The target was a putative host attachment protein from Comamonadaceae, possibly a single domain of it. Its binding site spanned several strands, the loops beside them and one face of a helix.

Target sequence: MPAVEWFLVACAAHARVMQRERGMPMVQVAAFSHPQSRLKASELSDDRAGREYADRGHGGMAYEPRTDPVHKEHQRFARELADYLDEGARASAYGSLVVFAGNPFLGDLREALSDGTRRLLRTSLPVDLSHVGPAEIERRVEDELAST

The starting design, a 94-residue minibinder: SPPADAKKARKQIYALYKIAKQLDAEFRKKDPDKALVKKLKKQARAIVKDASKGSPIIRFMLRDFFRAILADADKIPKELQDFVRELLEPFLGD

A model of the two together, with the target as the first chain:
């Protein structure tokens, strides 16, 4: 049975969800922005909050590379997208999902997806289509899916 | 039921998408057809009136659809931007 298809087209700073149903044109049904993902680490070191506690880190902090604030912003955005996809899955808004995102952000997305969303995931492709305009996105999605 | 609500919302989104495309084309014309624009706006408002009274799923899907249009607001005519902001308004009170 043909399912309603969702296509997540994402990079670390913004994303779109495209929807396709048999006999209907592809339509953008959601858009997201996370401009903090484009900031440098120094720009995310906000004087208002977290550095006073980072100063309490001990000399072994080099052994915890996961404290990169830029990567934390990427992970937060991946979580936001995963939560949206999960909400859609629970609502039966779609029955098939394809994800387009460049690495390493694709890795963050795959890690954040719920089990329910993973069951609907047809494939994920390490291609950043987030720059493609509305007039071309349907053709580009189709071209990428047709490539072996 | 959630599947039925999602299906209804999708039908409403496709109808609104077609209307938005037609309005976009009219607003780019040197001399837009005023009667057609009025008819298209009336149709869109009727869909929004129904959707705004719908279940949380319908409201969620319609809100995000209108927000997605406005995410590219700088690429659509000002008249369409203003109209989409009008259509979105009933969904912002959740």
């Amino acid at each position: 049975m043909p399912a309603v298809e969702w296509f997540l087209v994402a990079c670390a700073a913004h994303a779109r969800v495209m929807q396709r149903e048999r006999g209907m044109p592809m339509v953008q049904v959601a858009a997201f922005s996370h401009p903090q993902s484009r900031l440098k680490a120094s720009e995310l070191s906000d004087d208002r909050a977290g550095r006073e506690y980072a100063d309490r880190g001990h000399g072994g902090m080099a052994y915890e590379p996961r404290t990169d604030p830029v990567h934390k912003e990427h992970q937060r955005f991946a979580r936001e997208l995963a939560d949206y996809l999960d909400e859609g899955a629970r609502a039966s808004a779609y029955g098939s999902l394809v994800v387009f995102a460049g690495n390493p952000f694709l890795g963050d997305l795959r890690e954040a997806l719920s089990d329910g969303t993973r069951r609907l995931l047809r494939t994920s492709l390490p291609v950043d289509l987030s720059h493609v305009g509305p007039a071309e996105i349907e053709r580009r999605v189709e071209d990428e899916l047709a490539s072996t | 039921s959630p599947p039925a609500d999602a299906k209804k919302a999708r039908k409403q989104i496709y109808a609104l998408y077609k209307i938005a495309k037609q309005l976009d084309a009219e607003f780019r014309k040197k001399d837009p057809d005023k009667a057609l624009v009025k008819k298209l706006k009336k149709q869109a408002r009727a869909i929004v009136k129904d959707a705004s009274k719908g279940s949380p799923i319908i409201r969620f899907m319609l809100r995000d659809f209108f927000r997605a249009i406005l995410a590219d607001a700088d690429k659509i005519p000002k008249e369409l931007q203003d109209f989409v902001r009008e259509l979105l308004e009933p969904f912002l009170g959740d």

Nothing here was measured: the structures and the effects on binding were computed, and are best taken as a model's plausible guesses.

Two binder helices met the target. From helix 1, R10 formed a salt bridge with target E21, while Y14 and Y17 lay against target V27 and the loop before it. From helix 3, F65 also touched target V27, and A68 rested on target Q28 and A30. Each new design was made from the best one so far, the working design.

We begin with P2A, for which predicted binding was stronger. At the start of helix 1, proline and alanine both rested against target A91, so the contacts did not explain the gain. The replacement was carried forward.

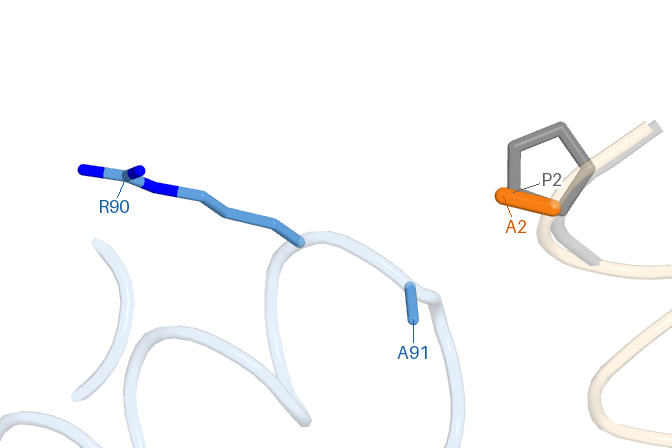
P2A beside target R90 and A91, with the old side chain in gray, the new one in orange and target residues in blue. The close-ups each come from a single predicted structure, whose polar contacts are dashed; some don't hold up in repeat predictions, and the text doesn't count them.

A2P+K75S underperformed in silico. The restored proline only grazed target A91, and binder position 75, in helix 3, had no stable contact as lysine or serine. Given the previous result, proline was the likelier cause. The working design kept A2.

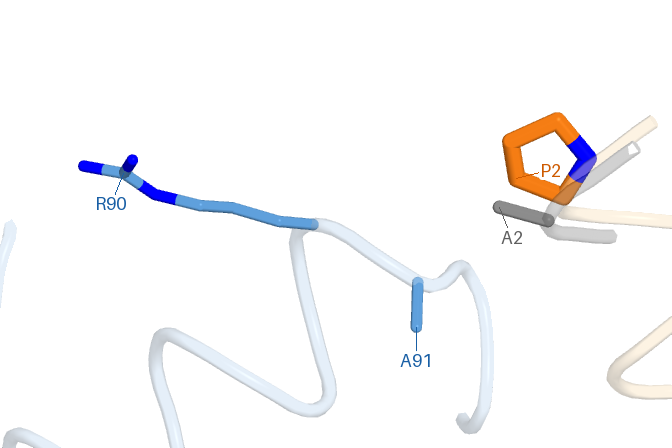
A2P near target R90 and A91.

R10L+A68V+D72N was predicted to bind far worse and was dropped. The binder could no longer be placed reliably on the target. Its R10 had touched target V4 and Q19, paired with target E21 and hydrogen-bonded to the backbone of target A93. Leucine could supply neither polar interaction. But valine also added a branch facing target Q28 and A30, and the marginal binder D72 changed too, so the blame could not be assigned.

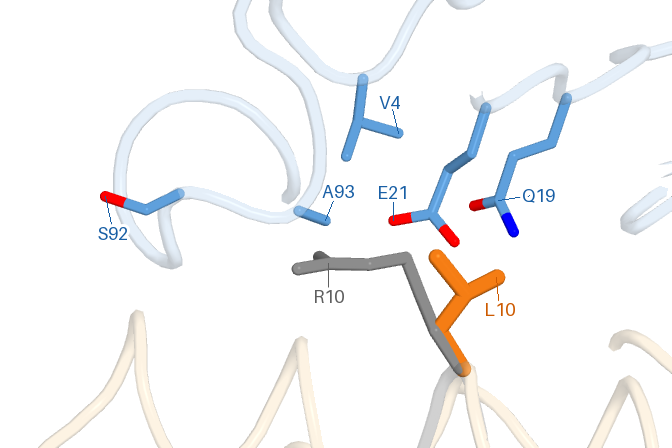
R10L laid onto the earlier pose, with target V4, Q19, E21, S92 and A93.

With P3V+Y17D+A68G, the modelled interface deteriorated sharply, again leaving no trustworthy pose. The old residues had touched target S92, P25 and V27, and Q28 and A30, respectively. A charge beside nonpolar side chains may have been costly, as may a flexible glycine within a helix. None was kept.

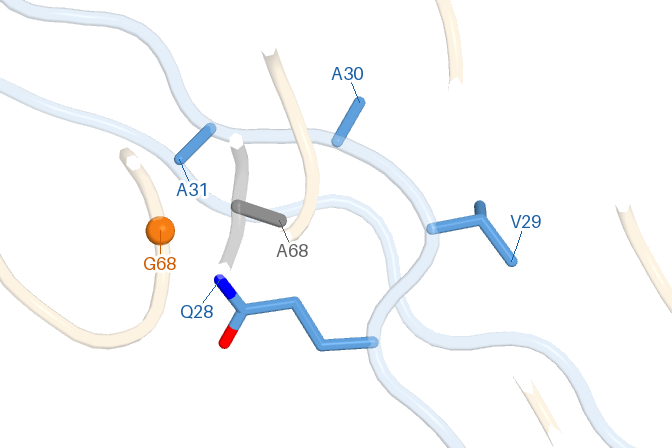
A68G opposite target Q28, V29, A30 and A31.

Y17N+Q43K+F60K outperformed the working design in silico by a wide margin and took its place. Binder F60 had touched target Y84 and E87 at the start but by now had no stable partner, whereas lysine formed a salt bridge with that glutamate. The smaller N17 kept contact with target V27 and let go of target P25. Binder position 43, in helix 2, held no lasting contact either way. Elsewhere, binder R10 gained a hydrogen bond to the backbone of target S92, and binder Y14 gained them to target Q19 and the E21 backbone. Helix 1 may have settled better, though no single replacement could be credited.

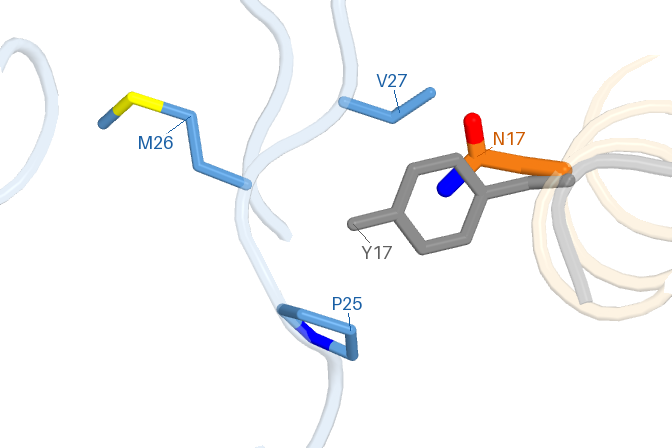
Y17N beside target P25, M26 and V27.

For K21Y+A68T, predicted binding was much weaker, and the pair was discarded. Binder position 21, in helix 1, lost its faint touch on target P25. Threonine added a hydrogen bond to target Q28 and contact with target V29, and binder K60 reached target Y84, while binder Y14 lost its bond to target Q19. So added contacts did not guarantee a gain. Perhaps the branched threonine fitted poorly between helix and strand.

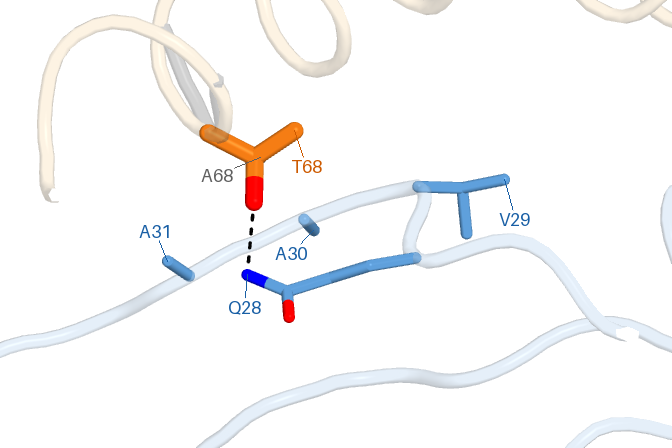
A68T facing target Q28 through A31.

The modelled interface improved with K7E+K11R, and both were retained. Neither helix 1 lysine had held a stable contact. Now R11 formed a salt bridge with target E21, while E7 brought a like charge close to that same glutamate. The new bridge plausibly outweighed the repulsion. The gain came even though binder A6 loosened from target A93, binder Y14 lost its bond to target Q19, and binder K60 lost its bridge to target E87.

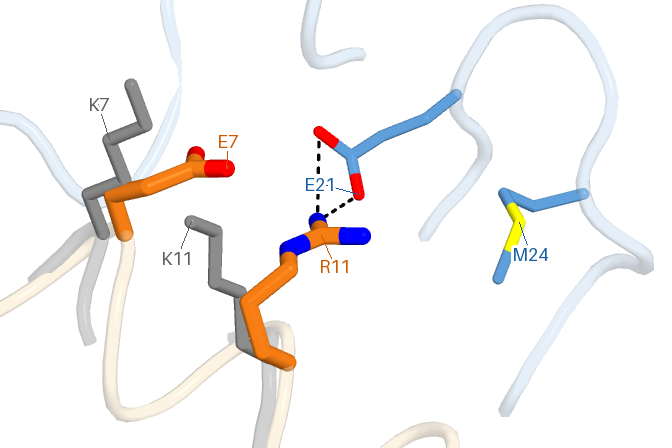
K7E+K11R near target E21 and M24.

A71I left predicted binding about the same. In helix 3, alanine had merely brushed target A31; isoleucine lay against target A31 and F32, and binder A68 gained contacts with that strand too. Extra packing at this edge brought no evident benefit, so alanine stayed.

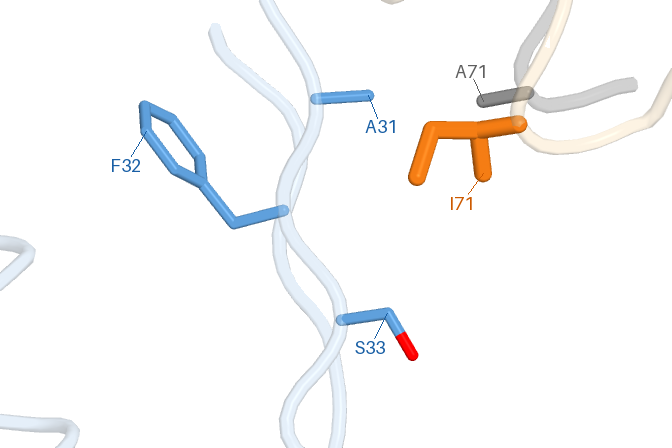
A71I beside target A31, F32 and S33.

R11V+Y14S+A68S badly underperformed in silico and was set aside. Valine gave up the salt bridge to target E21. Binder Y14 had covered target E21, M24 and V27, but serine scarcely reached the methionine. Binder S68 kept alanine's contacts and added target A31. The helix 1 losses seemed the likelier cause, and a restored bridge from binder K60 to target E87 did not rescue the design.

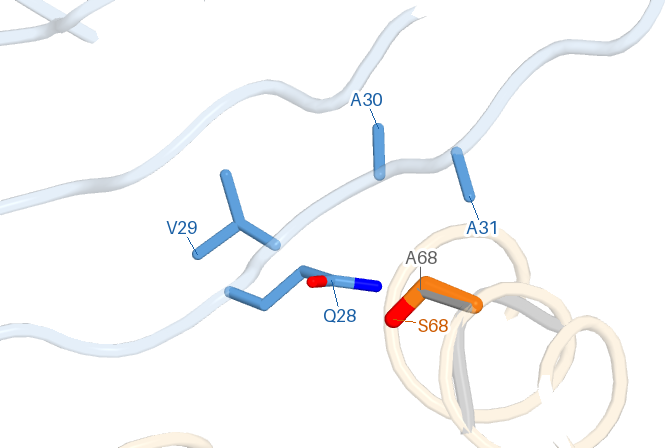
A68S opposite target Q28 through A31.

P3N+Y14F+F65W was predicted to bind much worse, had no dependable pose and was not kept. Binder P3 had touched target S92, and both aromatic residues had touched target V27. The larger tryptophan might have crowded that patch, and phenylalanine lacked tyrosine's hydroxyl, but this design could not separate the effects.

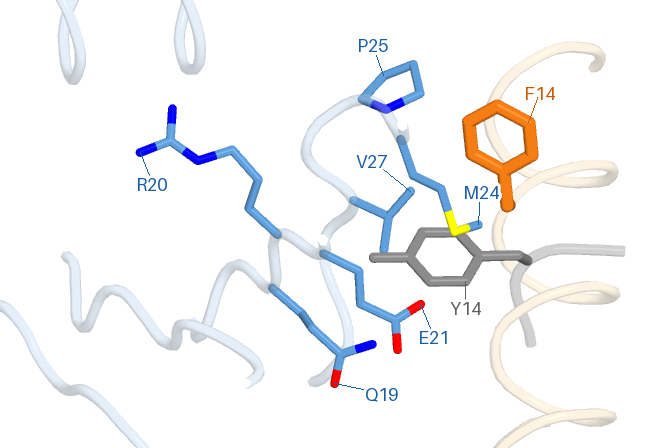
Y14F among target Q19, E21, M24, P25 and V27.

Y14F alone made little difference in silico. The hydrogen bond to the backbone of target E21 disappeared, and the ring now lay on target M24 and P25. This suggested that the ring mattered more than the hydroxyl, and that the previous collapse involved P3N or F65W. The working design kept tyrosine.

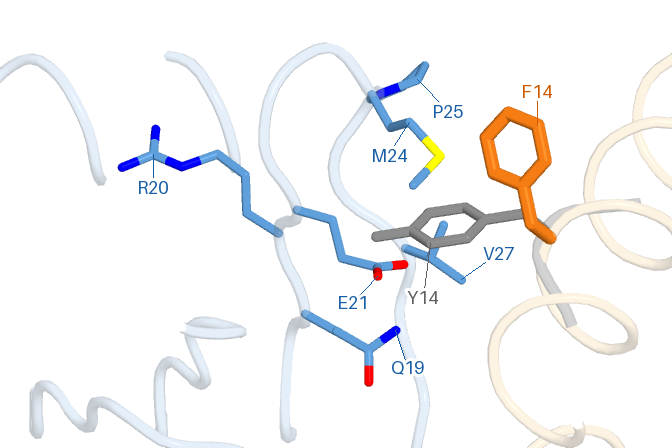
Y14F with target E21, M24, P25 and their neighbours.

With N17W+M61L+D64L, predicted binding was far weaker, and the binder's placement became uncertain. Tryptophan put a bulky ring where asparagine had met target V27, and M61L reshaped a side chain that had rested on target A93. D64L, also in helix 3, removed the group that had hydrogen-bonded to target Y84. Any of these could have hurt, and all were dropped.

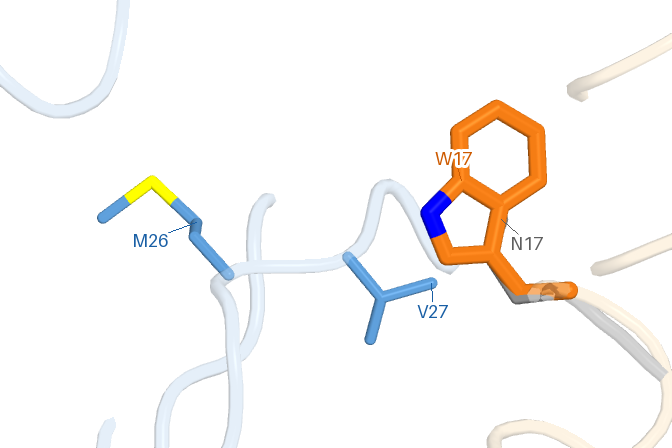
N17W laid onto the earlier pose, beside target M26 and V27.

P3E+A6L+A68S performed on a par with the working design in silico and was not adopted. E3 lost proline's contact with target S92, while L6 settled against target A93. S68 added target A31 and a backbone hydrogen bond with target Q28. Meanwhile, binder A2 and I57 left target A91, and binder R10 lost its bond to target S92. Gains and losses may have cancelled, but serine was evidently tolerable at binder position 68.

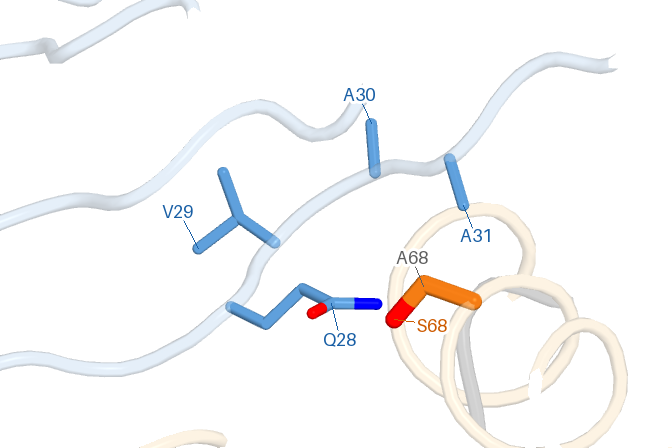
A68S alongside target Q28, V29, A30 and A31.

The modelled interface deteriorated severely with N17Y+A68F, which yielded no reliable pose and was rejected. Tyrosine at binder position 17 had docked against target P25 and V27 before, so suspicion fell more on phenylalanine, a large ring where a methyl group had met target Q28 and A30. The reversion could also have contributed.

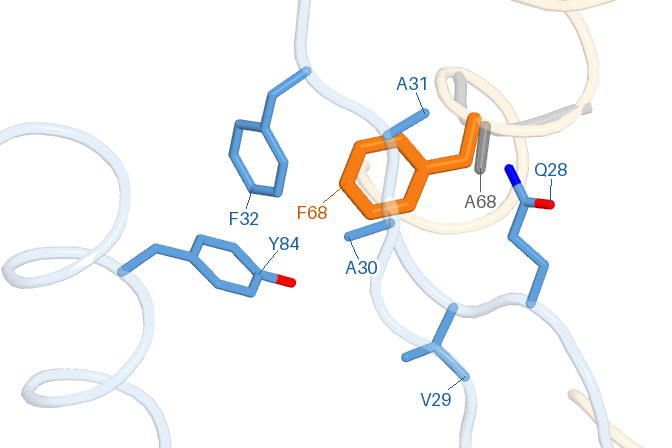
A68F laid onto the earlier pose, with target Q28 through F32 and Y84.

K60R was predicted to bind about equally well. Arginine kept lysine's contact with target E87 and added a salt bridge, suggesting that this bridge alone was worth little. Lysine remained.

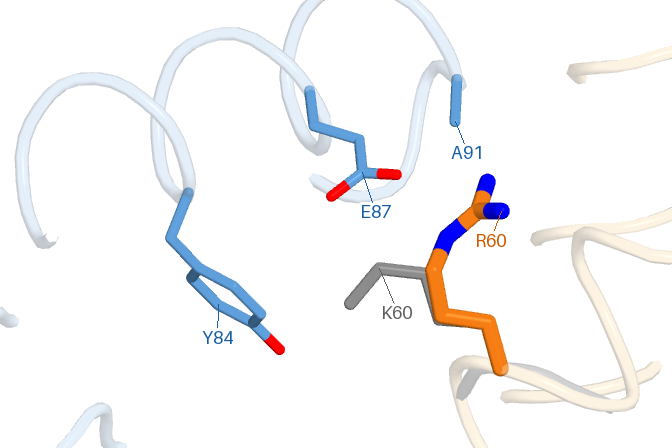
K60R near target Y84, E87 and A91.

The best design overall therefore carried P2A+K7E+K11R+Y17N+Q43K+F60K. It was predicted to bind far better than the start, with a confidently modelled interface.

Its sequence: SAPADAEKARRQIYALNKIAKQLDAEFRKKDPDKALVKKLKKKARAIVKDASKGSPIIRKMLRDFFRAILADADKIPKELQDFVRELLEPFLGD

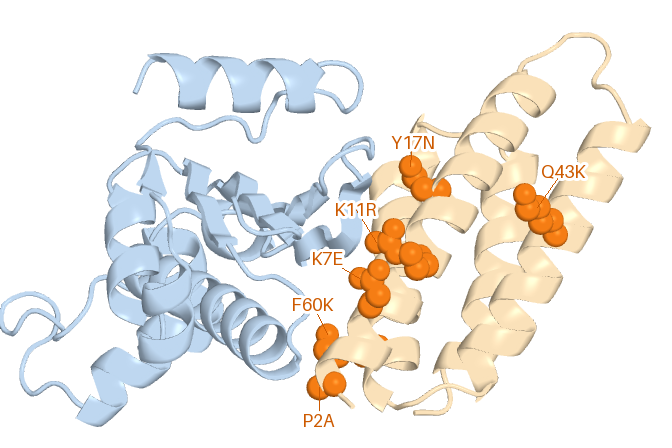
The whole final complex, with the target in pale blue, the binder in pale orange and side chains that differ from the start as orange spheres.

So what did this target want from a binder? On helix 1, the predictions favored arginines at 10 and 11 facing target E21, an aromatic ring at 14 against target M24, and alanine over proline at 2. Target V27 was covered by binder I13, Y14, F65 and a modest N17. On helix 3, the favored design had nonpolar I57 and M61 against target A91 and A93, a positive residue at 60 near target E87, D64 bonded to target Y84, and a small residue at 68, where alanine or serine could serve.

The predictions disfavored designs that stripped the binder of R10 or the ring at 14, put aspartate or tryptophan at 17, enlarged F65, or placed glycine or a branched or bulky side chain at 68. Each of those warnings came from combined replacements, and so remains an inference.